# Side-chain replacements in a nanobody against a DUF1491 protein

The target, a DUF1491 family protein from Pleomorphomonadaceae: MRVTTDFWVSAYVRRRNDGGRFTAVVRRGSAEAGAVFVKISRLDGTADLFAPLPQAFFGEGETATTGGRIFEQVMVAAPEADVDSRLASERRFDPDCWIVESESRDGGHDLDVRSADDLG

The starting nanobody: QVQLQESGGGLVQPGGSLRLSCAASGFIFSLYMMYWVRQAPEKGLEWVSTIGWDGGRAFYKDSVKGRFTVSRDNAKNTLYLQMNSLKPEDAAQYYCATVERRGGSAHLYRGQGTQVTVSS

Predicted structure:
Amino acid sequence: MRVTTDFWVSAYVRRRNDGGRFTAVVRRGSAEAGAVFVKISRLDGTADLFAPLPQAFFGEGETATTGGRIFEQVMVAAPEADVDSRLASERRFDPDCWIVESESRDGGHDLDVRSADDLG
Amino acid sequence: QVQLQESGGGLVQPGGSLRLSCAASGFIFSLYMMYWVRQAPEKGLEWVSTIGWDGGRAFYKDSVKGRFTVSRDNAKNTLYLQMNSLKPEDAAQYYCATVERRGGSAHLYRGQGTQVTVSS
């Protein structure tokens, strides 16, 4: 059983802030099952963007192994304006999505991230 | 509204080369990761390659590394797959894909595909 999006986001935000990394919900989505996008601002004019890992990459019998949310890093140290434009595009396509922003000079994110190599 | 149209498939001999193209529209192509996937008859979808939004990072399934090269032209909204040293196991319907995130779900959206056949 998966926890609700609201619960997952609340726990993530608390964990990041307890670790001294300013983190806020910038957009609330569906409390039950909204998709979560995480922007990590590097505080140098760039940011990273993490998006939910597509289900098709689990179609080989692989399932969620941790019970948590799994992410793919879709933008790496991109100009912050480009990350914001990408998020605006996602908001237009999915009114139920959540956007969480967190600050980290070293790019730390505390997410379960899978690369294409890990999936392939 | 998202549209992906693959082309460039065909019949080649083992050791031959093909270049696949994918024309994209209906989204801001330059801000999205793109994928190549393939499907042989009566098999599931198999991930082949991933390319980052700006073309800076490219990832490949181990069995195609060194033979396939993914690239993109963001000015032309076009994704490419250069396939060299083709083998019979590479024969498949090839699709370009992006991730559509709607209603709390992340799914691969793919085009109709283009057929690659390798025969001696």

The nanobody's CDR1 lies along the target helix spanning D82 to F93, CDR2 sits by the strand carrying E72 to M75, and CDR3 reaches across target F37 and A51 to F57. Numbering is sequential along each chain and follows no antibody scheme.

All structures and effects on binding here are computed, reflecting a prediction model's assessment of the interface rather than measurements. Each round modifies the parent sequence, the best so far, and replacements carry forward only when the variant comes out ahead.

## Round 1: L31T+Y32H+M33V

In CDR1, L31 rests on target D82, S85 and R86, Y32 hydrogen-bonds to S89 and E90, and M33 covers E72 and V74. The variant is predicted to bind far worse. The model cannot place it reliably, and the replacements' separate effects are unresolved.

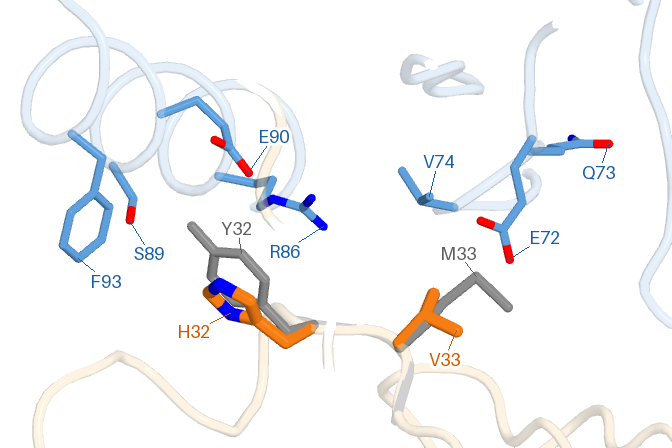
Y32H and M33V overlaid on the parent's pose near target E72, V74, S89 and E90, with old side chains gray, new ones orange and target residues blue. Here and below, any dashes link polar atoms that lie close in one sampled model; the discussion ignores those that don't recur across predictions.

## Round 2: G103F

G103 in CDR3 hydrogen-bonds through its backbone to target D94. Predicted affinity is essentially unchanged. The phenylalanine only grazes target A33, D94 and D96, probably burying too little surface to matter.

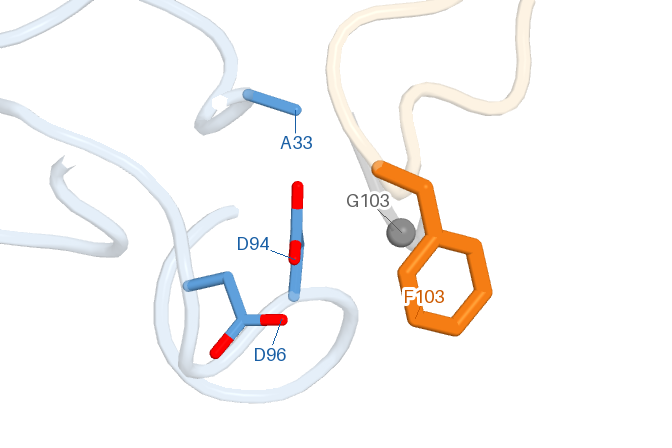
G103F beside target A33, D94 and D96.

## Round 3: R57F

R57 in CDR2 donates a hydrogen bond to the backbone of target Q73. The variant comes out behind in the prediction, with an uncertain pose. Phenylalanine cannot make that bond, though this may not be the cause.

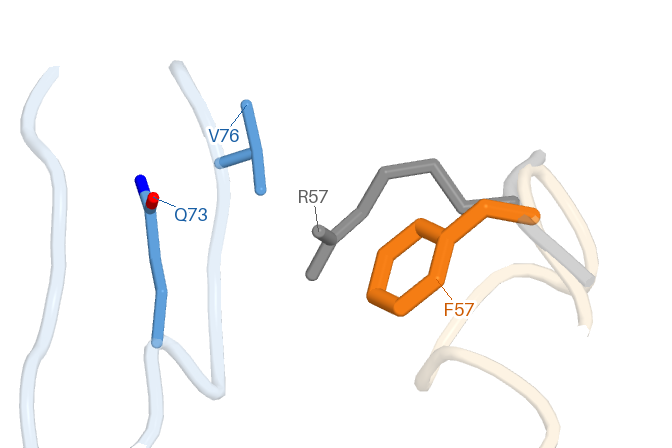
R57F near target Q73 and V76.

## Round 4: L31K

Binder L31 lies against target D82, S85 and R86, its backbone hydrogen-bonded to R86. With lysine, predicted affinity is far lower. No dependable pose emerges; plausibly, a positive charge is hard to bury beside that arginine.

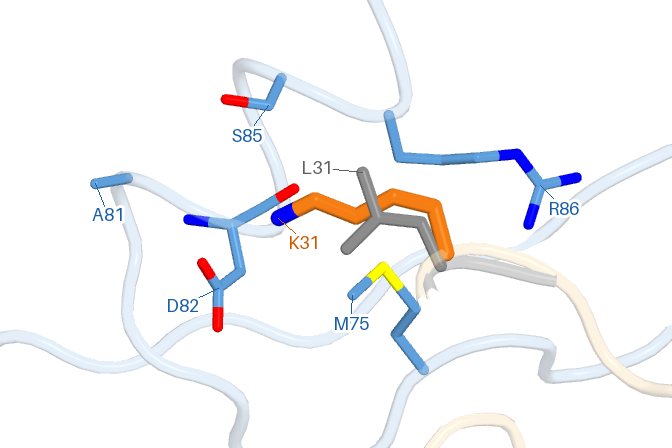
L31K overlaid on the parent's pose near target D82, S85 and R86.

## Round 5: L31Q

The same leucine on the target helix now becomes glutamine. This variant is less likely to bind, by the model, and its placement is doubtful. Since a neutral polar residue also loses ground, the position seems to prefer hydrophobic packing.

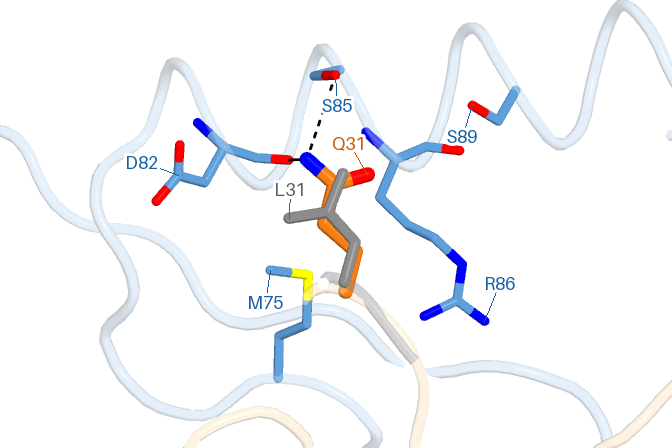
L31Q beside target M75, D82, S85 and R86.

## Round 6: S105W

S105 in CDR3 has no consistent contact with the target. The variant is predicted to bind better and becomes the parent sequence. Tryptophan lies against target R2, Q55 and F58, and the added surface apparently outweighs contacts lost between binder R101 and target P52, and between binder W47 and target G120.

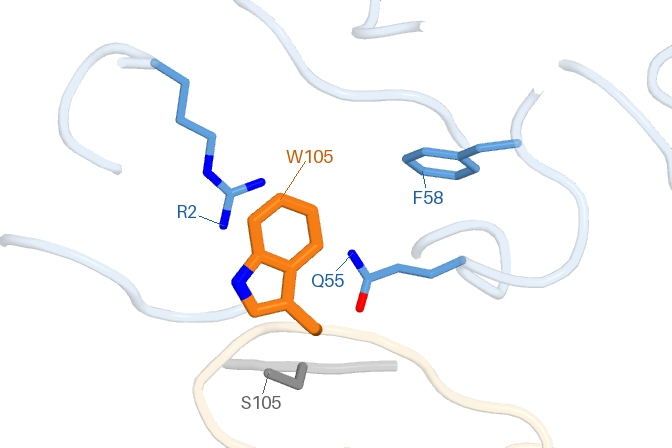
S105W with target R2, Q55 and F58.

## Round 7: W53M

W53 in CDR2 rests on target M75 and D82. Methionine comes out far behind in the prediction and leaves the pose unsettled. A flexible chain is probably a poor substitute for the broad, rigid indole.

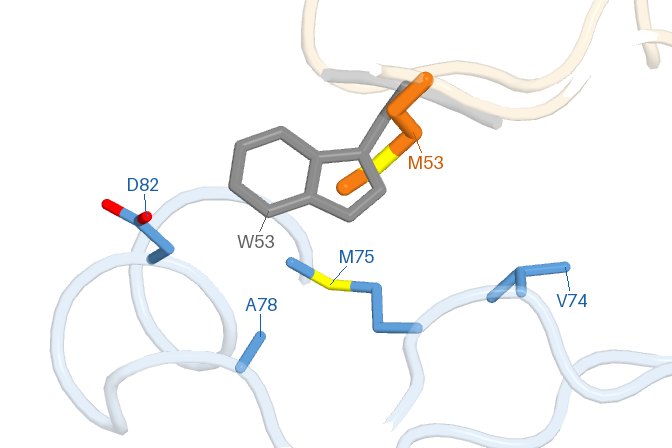
W53M near target M75, A78 and D82.

## Round 8: W105T

Binder W105 covers target R2, Q55 and F58. Predicted affinity is lower with threonine, which merely brushes Q55. Binder V2 and F27 gain contact with target F93, and binder F59 with target D117, but this apparently does not repay the loss of the ring.

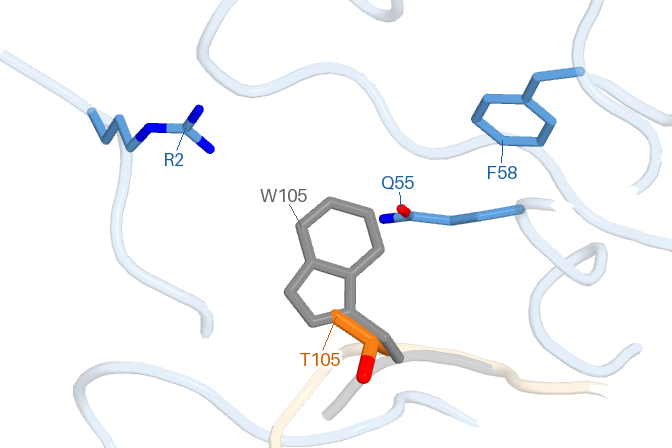
W105T beside target R2, Q55 and F58.

## Round 9: R57N

In this parent, binder R57 bonds to the target Q73 backbone and leans on V76. The variant is predicted to bind far worse. Asparagine finds no lasting partner, perhaps for lack of reach, although the backbone of binder G104 gains a hydrogen bond to target R2.

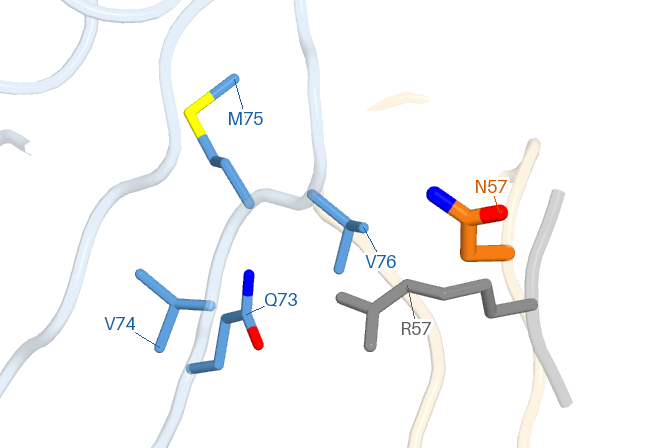
R57N alongside target Q73 to V76.

## Round 10: G104Y

G104 in CDR3 only skims target R2 and A33 to A35. Tyrosine comes out ahead in the prediction and joins the parent sequence. It fits against target R2, A33 and R69, with a main-chain hydrogen bond to A33, while binder F27 gains contact with target F93. Filling this space seems to offset the lost binder-to-target contacts: M33 with E72, W105 with R2, and the R101 salt bridge with E90.

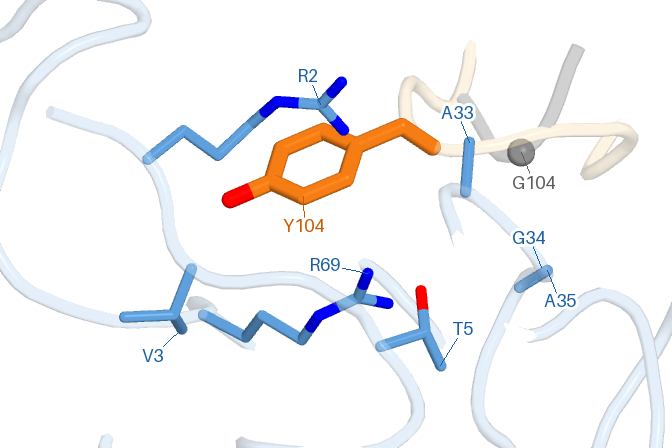
G104Y among target R2, A33, G34 and R69.

## Round 11: W53L+R102K+A106V

Binder W53 covers target M75, A78 and D82. In CDR3, R102 touches target D94, while A106 sits on P52 and P54 and pairs backbones with Q55. By the model, this variant is far less likely to bind. Its pose is unreliable; round 7 makes the missing tryptophan a suspect, but any of the replacements could contribute.

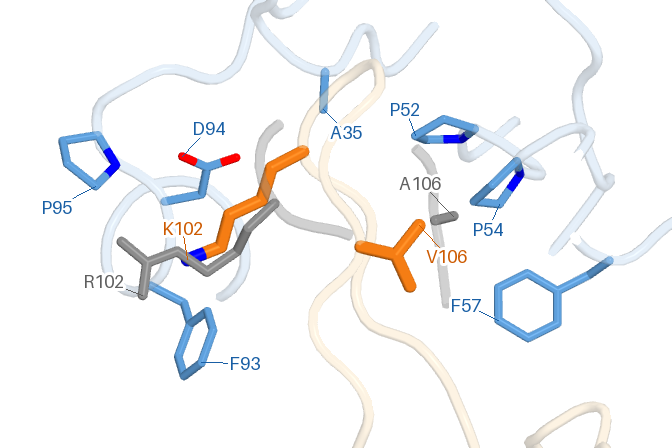
A106V and R102K near target P52, P54 and D94.

## Round 12: Y104I

Binder Y104 contacts target R2, A33 and R69. Predicted affinity is far lower with isoleucine, although it keeps those partners and the backbone bond, so local contacts do not explain the drop. Elsewhere, binder Y32, W53 and L108 lose packing against target E90, D82 and F57 respectively, while binder M33 regains target E72.

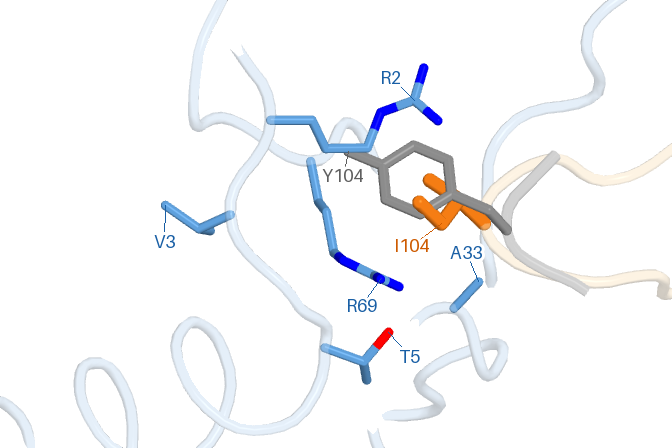
Y104I with target R2, A33 and R69.

## Round 13: E100R+R101Y+Y104I

Binder E100 has no regular target partner, and Y104 meets target R2, A33 and R69. Binder R101 lies on target F37, A51 and P52, forming a salt bridge with E72 but sitting near the positive R86. The combination is predicted to bind better and becomes the parent sequence.

Y101 retains that packing, adds target E90 and hydrogen-bonds to R86. R100 just grazes target F93, and I104 keeps the tyrosine's neighbours without the backbone bond. Relief of charge repulsion is a plausible reason, but neither E100R nor R101Y is tested alone, and the effect of Y104I may depend on them.

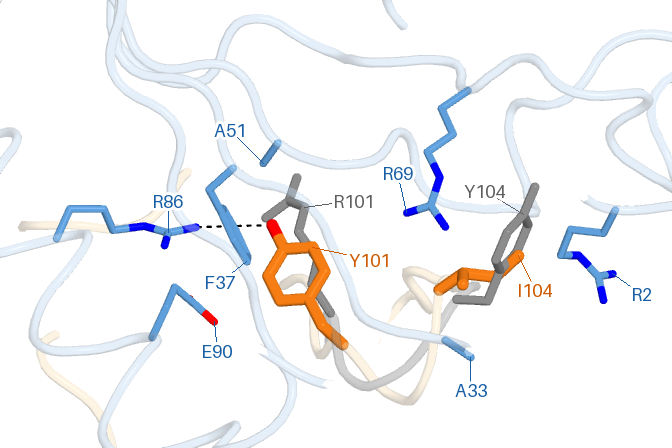
R101Y and Y104I near target R2, F37, R69, R86 and E90.

## Round 14: R57T+G103A+W105S

Binder R57 now touches target V76, G103 pairs backbones with target A35, and W105 covers target Q55 and F58. The variant comes out about level in the prediction. T57 disengages, A103 preserves the backbone bond, S105 hydrogen-bonds to target Q55, and I104 reaches target T65. The new contacts may compensate, suggesting that neither R57 nor W105 is indispensable here.

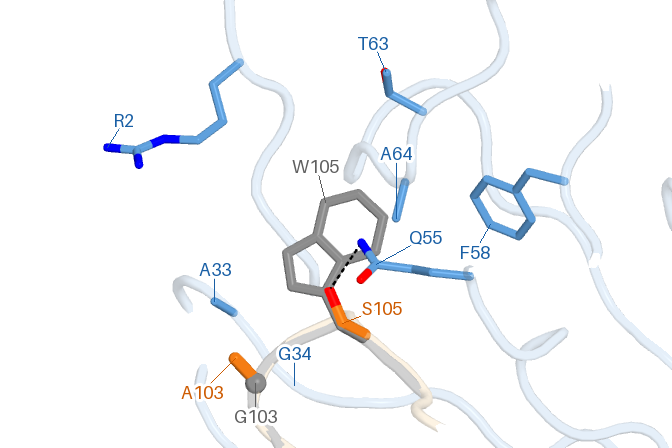
W105S and G103A beside target A33, G34, Q55 and F58.

## Round 15: Y101N

Binder Y101 lies against target F37, A51, P52 and E90 and bonds to R86. Predicted affinity hardly moves. Asparagine touches target A35 and hydrogen-bonds to E90, while binder Y32 loses its E90 packing and binder M33 regains target E72. A neutral polar group may therefore serve as well as the ring.

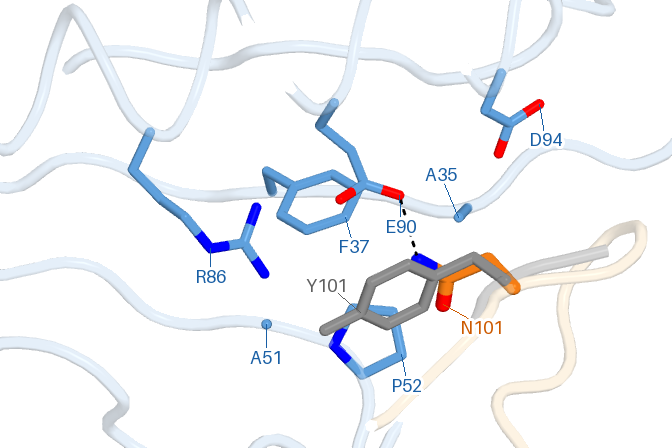
Y101N among target A35, F37, R86 and E90.

## Round 16: W53K+Y101M+A106M

Binder W53 sits on target M75, A78 and D82, Y101 spans target F37 and R86, and A106 meets target P52 and Q55. The variant comes out far behind in the prediction, without a trustworthy pose. Lost aromatic packing or crowding at binder position 106 could be responsible, but the effects cannot be separated.

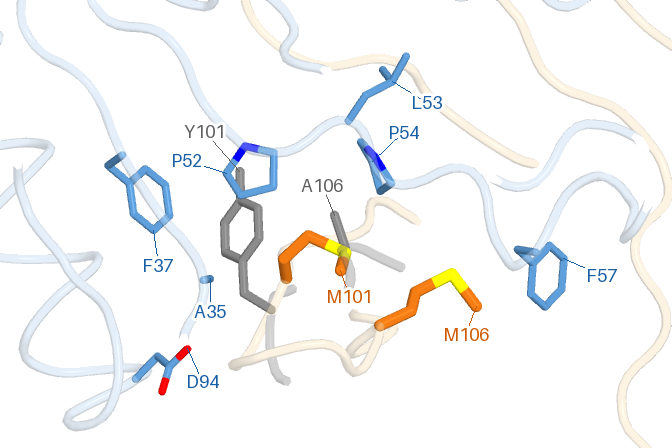
Y101M and A106M near target F37, P52 and P54.

## Round 17: G26S

G26 in CDR1 makes only glancing contact with target F93. The variant is predicted to bind about equally well. Serine is just as marginal, as expected at the interface rim.

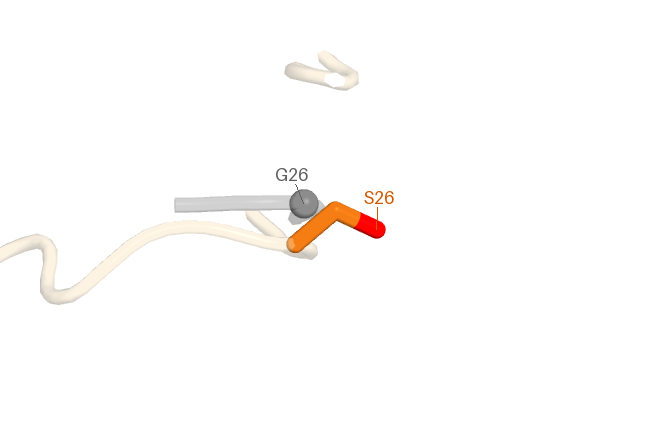
G26S, with no target residue close enough to draw.

## Round 18: Y32F

Binder Y32 lies against target R86, S89 and E90, hydrogen-bonding to S89 and E90. Without its hydroxyl, predicted affinity is lower. Phenylalanine keeps only R86, which points to the polar contacts as the likely reason. Binder W53 also loses target D82, and binder Y101 its bond to target R86.

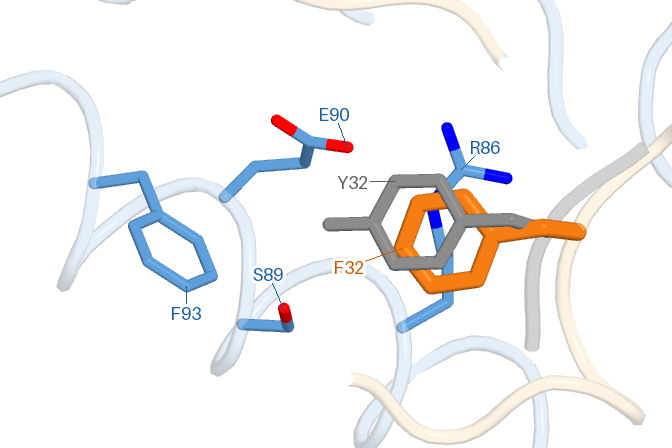
Y32F beside target R86, S89 and E90.

## The final design and what the target wants

The best design comes from round 13. It differs from the start by E100R+R101Y+G104I+S105W and is predicted to bind far better.

Its sequence: QVQLQESGGGLVQPGGSLRLSCAASGFIFSLYMMYWVRQAPEKGLEWVSTIGWDGGRAFYKDSVKGRFTVSRDNAKNTLYLQMNSLKPEDAAQYYCATVRYRGIWAHLYRGQGTQVTVSS

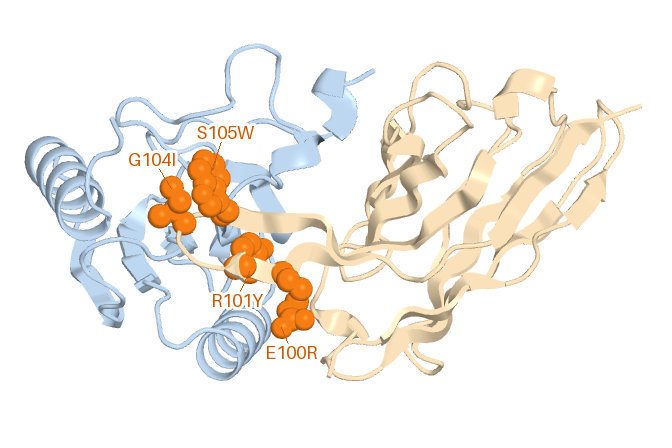
The final complex, with the target pale blue, the binder pale orange and side chains that differ from the start as orange spheres.

Around the target helix and neighbouring M75, the predictions favor a hydrophobic leucine at binder position 31, a hydrogen-bonding tyrosine at 32 and a broad tryptophan at 53. They disfavor polar or charged residues at 31, removal of the hydroxyl at 32, and every variant lacking W53.

In CDR3, they favor a neutral hydrogen-bonding residue at 101, near target R86 and E90, and a substantial side chain at 104 against target R2, A33 and R69. Tyrosine serves at 104, whereas isoleucine comes out ahead only alongside E100R+R101Y. Tryptophan at binder 105 and arginine at binder 57 are preferred in single comparisons, though one combined variant tolerates losing both. Alanine remains the cautious choice at 106, since larger residues appear only in poorly ranked variants that also lack W53.